# Binding beside a strand arginine: a design review

The most distinctive feature of this site is an arginine near the end of an exposed target strand. Its long, positively charged side chain sits among small and greasy neighbors, so a binder here has to deal with charge and hydrophobic surface together. The target is an NAD-binding protein from *Faecalibaculum rodentium*, and the binder is a minibinder of 74 residues. Every structure and every binding effect described here was computed; none was measured in a laboratory.

Target sequence: MNIVVAGVGKAGHALVRQLDAEGHDVTVIERKSKVLEQTPDYLDVVGLQGSGTDVDVLREARAAKANLVIAATSTDETDIVICLLGRGLGAQRTIARIRNPEFHKSSR

Starting binder sequence: QKKVPFFSDDGADYYAEVDDDGDDDDDGEVDAIFYDKNDNEISKEEFEKWFVRTFGLSPKTLLLILKFFASDSQ

Co-folded model of the target and the binder:
Amino acid sequence: MNIVVAGVGKAGHALVRQLDAEGHDVTVIERKSKVLEQTPDYLDVVGLQGSGTDVDVLREARAAKANLVIAATSTDETDIVICLLGRGLGAQRTIARIRNPEFHKSSR
Amino acid sequence: QKKVPFFSDDGADYYAEVDDDGDDDDDGEVDAIFYDKNDNEISKEEFEKWFVRTFGLSPKTLLLILKFFASDSQ
Repeated sequence: MNIVVAGVGKAGHALVRQLDAEGHDVTVIERKSKVLEQTPDYLDVVGLQGSGTDVDVLREARAAKANLVIAATSTDETDIVICLLGRGLGAQRTIARIRNPEFHKSSR
Repeated sequence: QKKVPFFSDDGADYYAEVDDDGDDDDDGEVDAIFYDKNDNEISKEEFEKWFVRTFGLSPKTLLLILKFFASDSQ
């Protein structure tokens, strides 16, 4: 499966390692080069420096052909934007980290 | 105690509220309350079945996503 992870941070390495171990093709998008450098080189993952809110970065990460986009950045609004852009490009499914429960009240 | 919701962007998806006060101290488990698309509380097993069916990922991957989302690292 083709998976894009935007906003890995230091805590996201275990998730990326598991996805890679399960045989998925993982691309990581991270704004800070220092965080990206902490991704272990022994993982078969592609790292891109940039913002998941940048359509060109999402295209470079192959979001248009992604089965899943995971957005877990520092802000709920950014995560939502990343998922909306990914879906607009053609991603099949998205998951967002949302800290404010108002965003999940069905938005009806 | 701090809850960090887990969401899909579909608006019709299930979600979880993850308890962030545990610090993953025992066995790597995460305390969470799981909900269906109608805001009814559901079992962990039912949420896992939905997750596996919907995303094609393992329950172990679900646990790691929940832990990742519960962390406050930047």

That arginine is the target's R97. In the starting model, the binder's V4 and F69 packed against it, while the backbones of F68 and S71 hydrogen-bonded to it. The binder's first strand ran along the target strand containing R93 to I98. Its second helix lay across the target helix that carries A11, L15, Q18 and E22. Between them, F55 on the first helix covered the target's L68, R93 and I95.

## Q1S

Q1 sat in the loop at the start of the binder and had no steady contact with the target. Replacing it with serine was predicted to be tolerated, and the current lead stayed as it was. S1 made no steady contact either. P5 lost its packing on the target's H104, with no visible effect on the ranking. A swap between two uncharged polar residues away from the interface probably had little to act on.

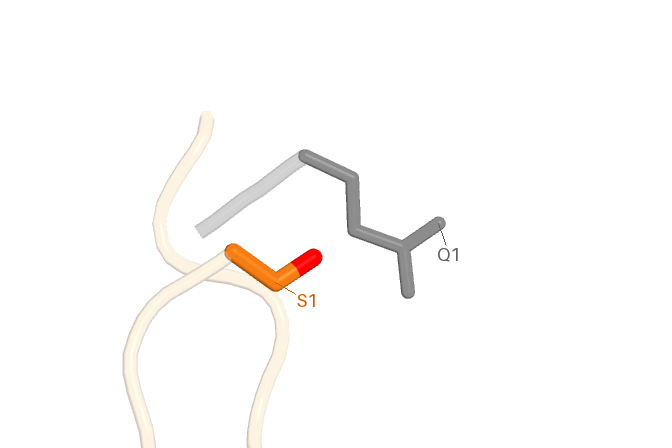
Close-up of Q1S, with the old side chain in gray and the new one in orange; target residues are blue in these views, but none is close enough to be drawn here. Only one of the repeated predictions is pictured each time, with dashes for its possible hydrogen bonds; the text counts only contacts that most of the models share.

## D26E

D26 lay in a binder loop, also without a steady target contact. The change to glutamate was predicted to be harmless, and the lead did not move. E26 kept the negative charge and still reached nothing on the target. The backbone hydrogen bond from S71 to R97 disappeared in this model, yet the design held its rank. Conserved charge at a remote position is the likely reason.

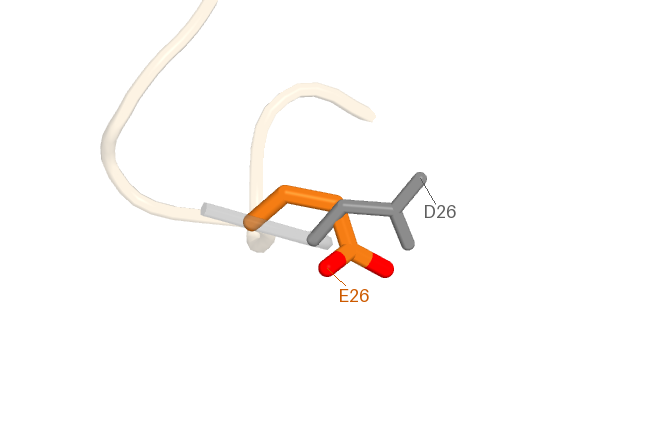
Close-up of D26E, with no target residue close enough to be drawn.

## K60R

K60, on the binder's second helix, packed on the target's Q18. With arginine there, the design scored about level with the current lead, which was kept. R60 also packed on Q18. Both side chains are long and positively charged, which probably explains why the model treated them as near equivalents.

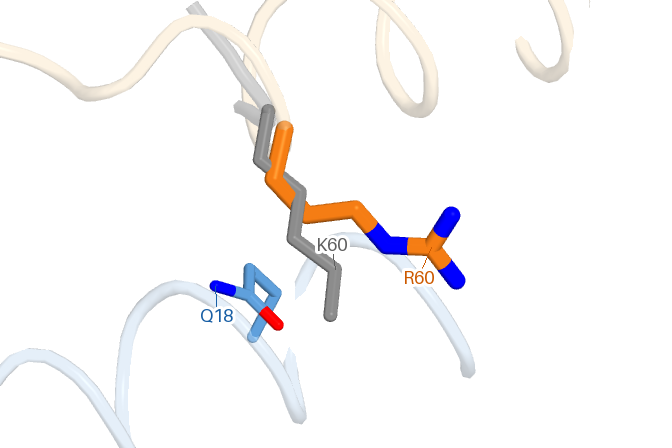
Close-up of K60R beside the target's Q18.

## G11Q

G11 belonged to the loop after the binder's first strand and had no steady contact. Glutamine was predicted to be tolerated here, with no gain to carry forward. The longer side chain only grazed the target's R93, and the S71 backbone bond to R97 was lost. A slight new touch seems to have been worth little.

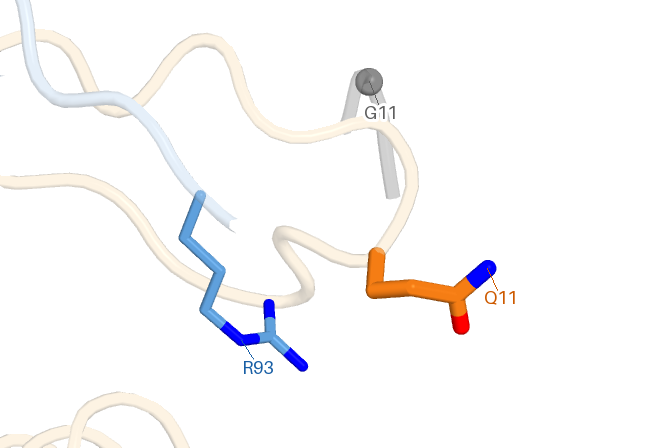
Close-up of G11Q near the target's R93, with the old binder laid onto the new pose.

## F55A

F55, on the first helix, packed on the target's L68, R93 and I95. Cutting it back to alanine was predicted to be damaging, so the phenylalanine stayed in the lead. A55 made only faint contact with M1, L68 and I95. L57 picked up packing on L19, but F6 lost its packing on I95. The likely reason is the loss of a large hydrophobic side chain from a largely greasy patch.

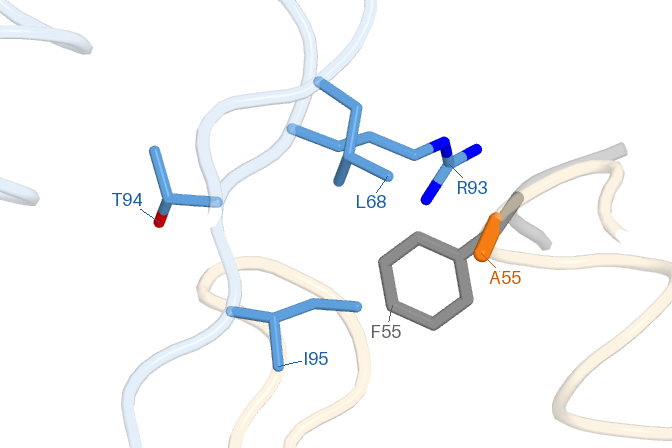
Close-up of F55A with the target's L68, R93, T94 and I95.

## S8K + F68S

Two changes were made together. S8, on the first strand, lightly touched T94. F68, on the second helix, packed on V8, A11, G12, L15 and A72, and its backbone bonded to R97. The pair was predicted to be harmless overall, and the lead was unchanged. K8 came only slightly near H104 and S107, while S68 kept light touches on V8, A11, G12 and R97. So much lost packing might have been expected to cost something, and the contacts do not explain why it did not. The pair also cannot show whether one change offset the other.

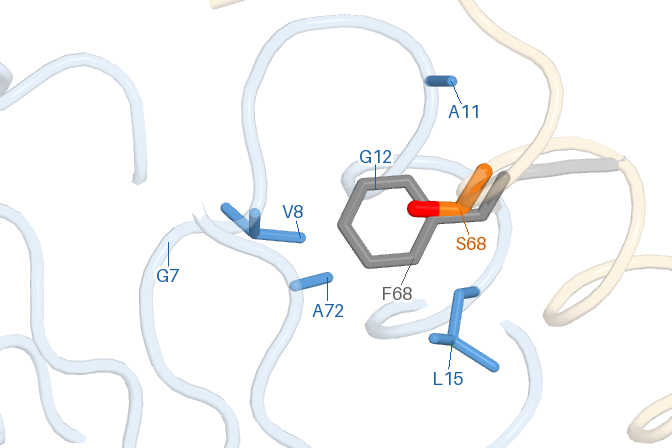
Close-up of F68S with the target's G7, V8, A11, G12, L15 and A72.

## F6N + F69Y

This design altered two aromatic residues. F6, on the first strand, packed on I95; F69, on the second helix, packed on I70, A72, I95, A96 and R97. By the score the design was far inferior, and it was dropped. Neither N6 nor Y69 could be placed reliably by the model, so there are no trustworthy new contacts from which to draw a reason. The large loss belongs to the pair and cannot be divided between them.

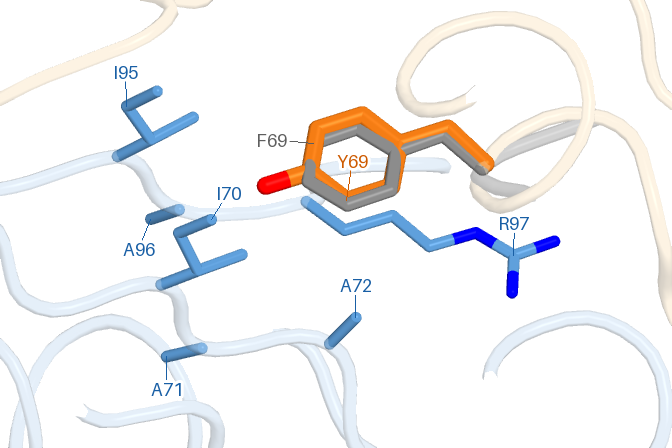
Close-up of F69Y with the target's I70, A71, A72, I95, A96 and R97.

## D10N

D10 stood in the loop just after the first strand and had no steady target contact. Asparagine was predicted to be advantageous, and this design became the current lead. The backbone of N10 now paired with that of the target's Q92. Further along, V4 paired with I98 and packed on P101, and F6 paired with A96. In exchange, P5 gave up I98 and H104, and F6 gave up I95. More extensive backbone pairing along the target strand is the probable source of the gain, rather than any contact from the asparagine side chain itself.

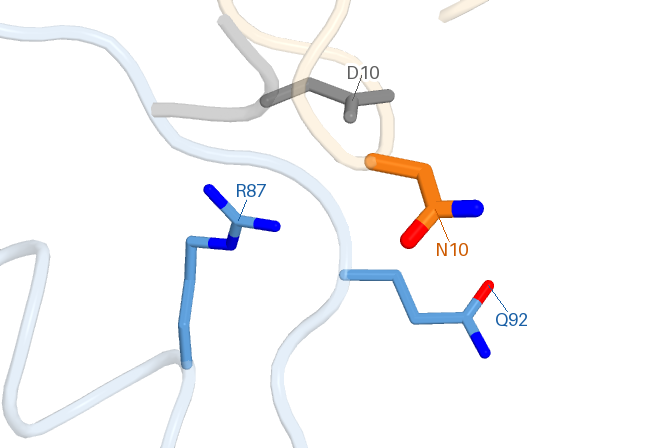
Close-up of D10N near the target's R87 and Q92, with the old binder laid onto the new pose.

## F6Y

In the new lead, F6 paired through its backbone with A96 and packed on I98 and H104. Tyrosine in its place was predicted to be tolerated, leaving the lead where it was. Y6 kept all of those contacts, and T54 gained packing on R93. Keeping the aromatic ring probably preserved the fit, with the added hydroxyl making little difference.

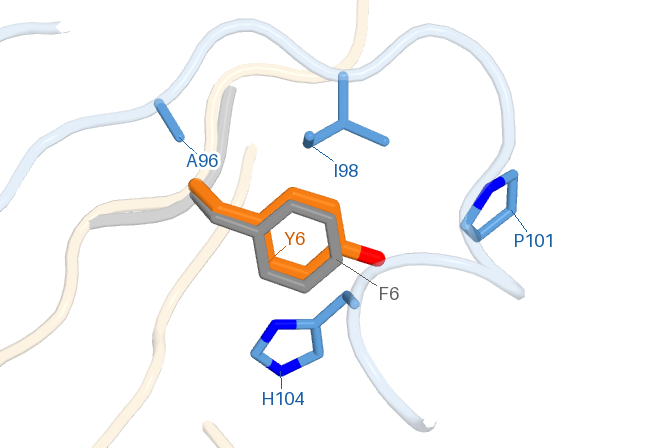
Close-up of F6Y with the target's A96, I98, P101 and H104.

## F69A

F69 still packed on I70, A72, I95, A96 and R97. Its replacement by alanine left the design roughly level with the current lead, which was retained. A69 packed only on R97. Losing that much contact without a clear penalty suggests that the phenylalanine ring was contributing less than its many neighbors implied.

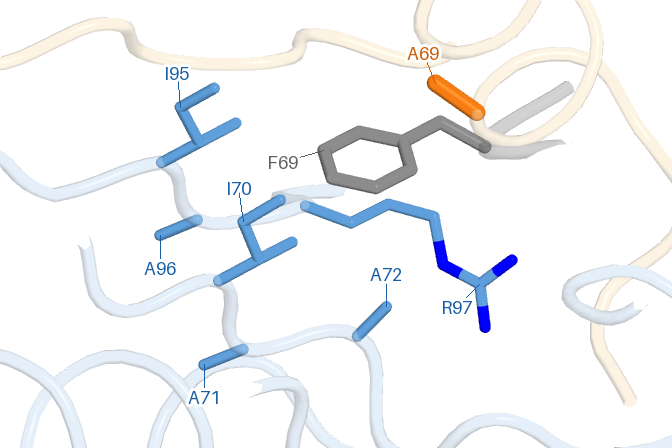
Close-up of F69A with the target's I70, A71, A72, I95, A96 and R97.

## F6T + L64Y

Here F6, with its A96 pairing and its packing on I98 and H104, was changed along with L64, which packed from the second helix on A14, L15 and Q18. The combination was predicted to be harmless, and neither change was adopted. T6 kept the backbone pairing and the H104 packing, and added a hydrogen bond to H104. Y64 stayed on A14, L15 and Q18, while L57 lost its packing on L19. The retained contacts may account for the level result, although the separate effects remain unknown.

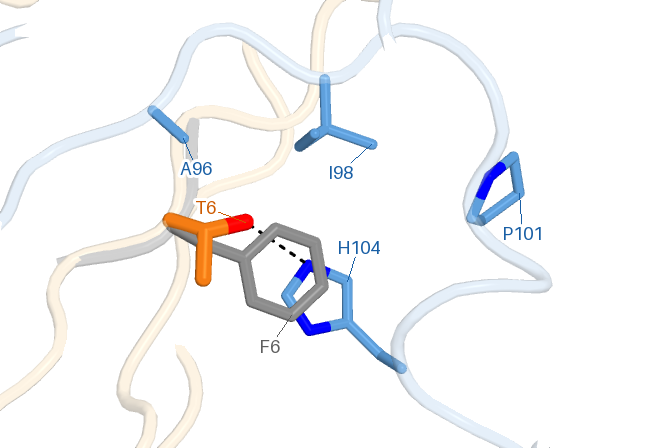
Close-up of F6T with the target's A96, I98, P101 and H104.

## F68Y

F68 filled the space beside V8, A11, G12, L15 and A72. Tyrosine was inferior by the score, and the lead kept its phenylalanine. The Y68 side chain hydrogen-bonded to the backbones of G7 and A72 and still packed on A11, G12 and A72, but its packing on V8 and L15 was gone. Its backbone also bonded to R97, and T54 packed on R93. The lost hydrophobic contact may have outweighed the new hydrogen bonds. That reading is tentative, because S8K + F68S gave up more packing in the earlier lead without a clear loss.

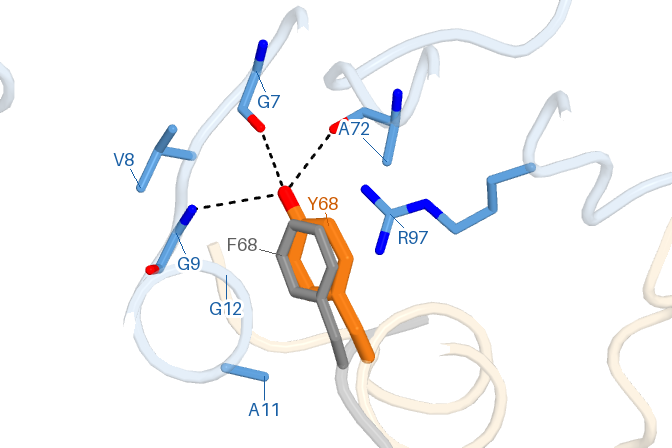
Close-up of F68Y with the target's G7, V8, G9, A11, G12, A72 and R97.

## F55N

F55 again covered L68, R93 and I95. Putting asparagine there was predicted to be harmful, so the change was not kept. N55 formed a hydrogen bond to R93 but lost the packing. The strand contacts shifted as well: P5 now paired with I98 and packed on it, while V4 lost its I98 pairing and P101 packing, and F6 lost its pairing with A96. As with F55A, the likely problem was the missing hydrophobic bulk, which one polar contact did not replace.

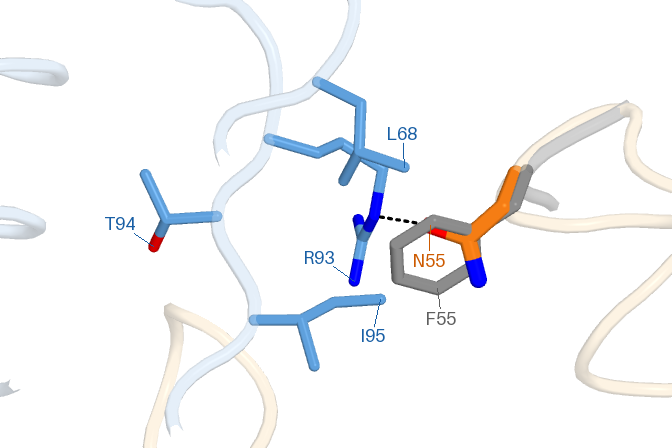
Close-up of F55N with the target's L68, R93, T94 and I95.

## F69M

F69 packed on I70, A72, I95, A96 and R97 in the current lead. Methionine was superior by the score, and the design carrying it became the new lead. M69 packed on A72, I95 and R97, F6 gained P101, and L57 lost L19. The count of neighbors fell, so quantity of contact does not explain the gain. A nonpolar side chain without a rigid ring may simply have suited this mixed surface better.

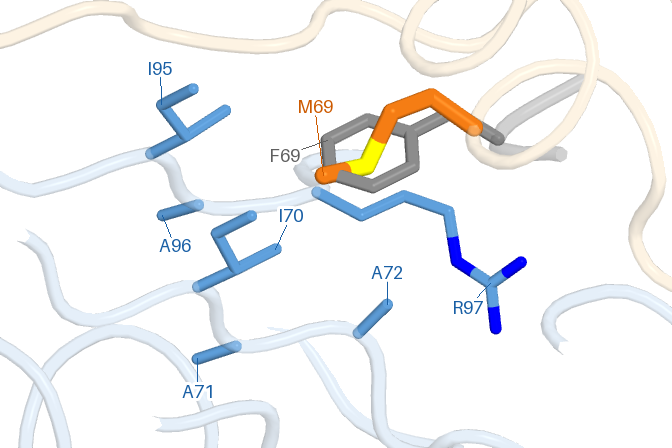
Close-up of F69M with the target's I70, A71, A72, I95, A96 and R97.

## F7Y

F7, on the first strand, packed on the target's I95. Tyrosine was predicted to be damaging, and the lead stood. Y7 instead paired with T94 through the backbone and packed on it. K3 took up pairing with I98 and packing on H104 but left R99; K2 packed on R97; and V4 lost both its I98 pairing and its P101 packing. Losing the hydrophobic contact with I95 is one plausible reason.

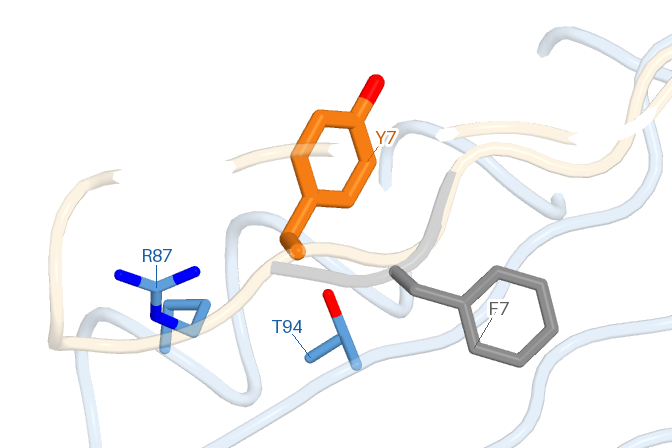
Close-up of F7Y near the target's R87 and T94, with the old binder laid onto the new pose.

## S8E

S8 now paired with T94, backbone to backbone. Glutamate at this position was inferior by the score and was not carried forward. E8 only brushed R87 and R93, its pairing with T94 was lost, and V4 no longer packed on P101. Opposite charges nearby would normally be welcome, but here they probably did not repay the lost strand pairing.

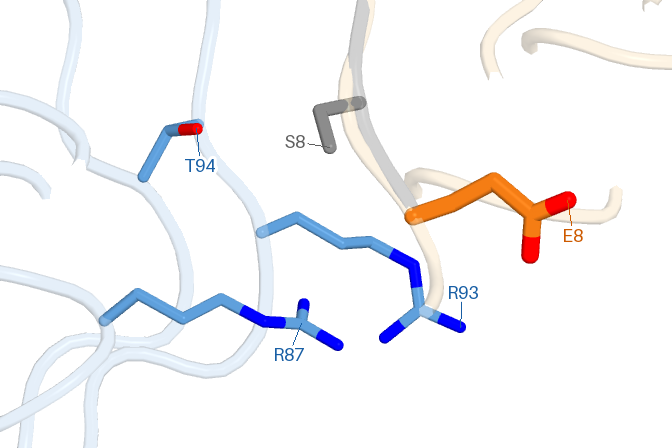
Close-up of S8E with the target's R87, R93 and T94.

## D26E + T61I

D26 still had no steady contact, while T61, on the second helix, hydrogen-bonded to the target's E22. Changed together, they were predicted to be helpful, and both entered the current lead. E26 again touched nothing steadily. I61 packed on L15, Q18, L19 and E22, trading a hydrogen bond for broader, more hydrophobic contact. D26E alone had been neutral in the starting design, which points toward T61I, but T61I was never tested by itself.

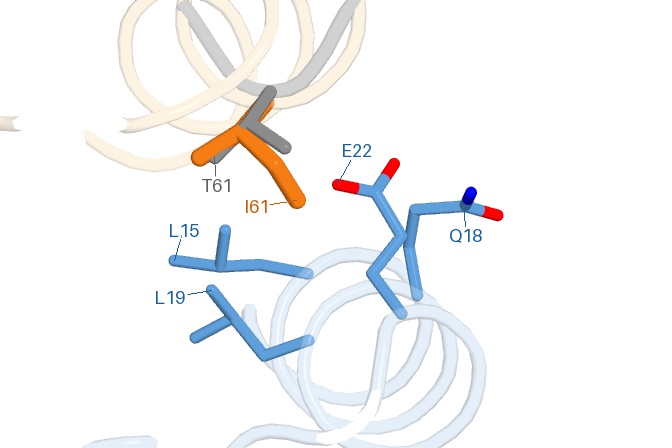
Close-up of T61I with the target's L15, Q18, L19 and E22.

## S73D

S73, in the loop near the end of the binder, lightly touched A11 and R97. Aspartate was predicted to be tolerated, and the lead was not replaced. D73 packed on G9, K10 and A11, its side chain hydrogen-bonded to the backbones of K10 and A11, and its own backbone bonded to R97. The contacts alone do not explain why these additions brought no clear gain.

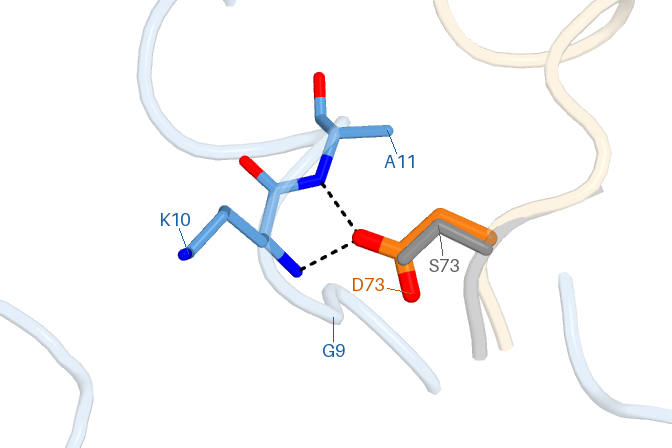
Close-up of S73D with the target's G9, K10 and A11.

## The overall best design

The best design combined D10N, D26E, T61I and F69M, and was predicted to be far superior to the starting binder.

Final binder sequence: QKKVPFFSDNGADYYAEVDDDGDDDEDGEVDAIFYDKNDNEISKEEFEKWFVRTFGLSPKILLLILKFMASDSQ

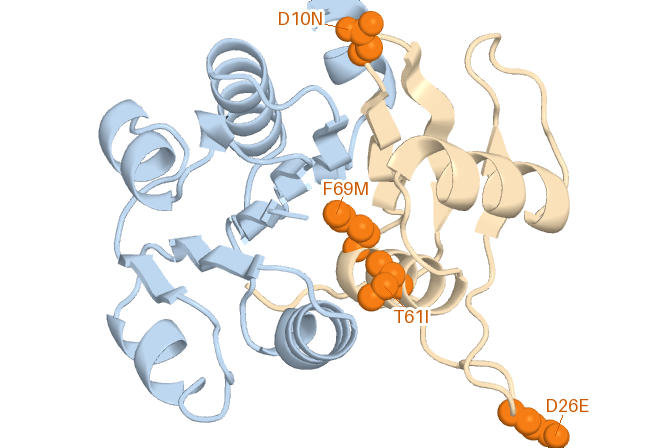
The whole final complex, with the target in pale blue, the binder in pale orange and the side chains that differ from the start as orange spheres.

## What this target wants from a binder

The predictions favor a binder strand paired closely with the target strand from Q92 to I98. In the final model, V4, F6, S8 and N10 supplied that pairing. Position 6 accepted tyrosine, and accepted threonine alongside L64Y; asparagine appeared only in the failed pair with F69Y. Position 7 favored phenylalanine over tyrosine. At position 8, glutamate was disfavored, while lysine was tolerated only as part of a pair.

Position 55 needs hydrophobic bulk against L68, R93 and I95, since both alanine and asparagine were predicted to be harmful. At position 69, methionine was preferred to phenylalanine, and alanine was merely tolerated. Position 68 favored phenylalanine over tyrosine, though the neutral pair containing serine leaves its importance uncertain. Isoleucine at position 61 looks promising over L15 and L19, with the caveat that it arrived with D26E.

Charge matters too. The final model placed the binder's D9, D13 and D39 in salt bridges with the target's R93, R108 and K105, but none of these was tested by a change. S8E warns against adding negative charge where it disturbs the strand. What to avoid, on these predictions, is trading hydrophobic packing or backbone pairing for an isolated polar contact.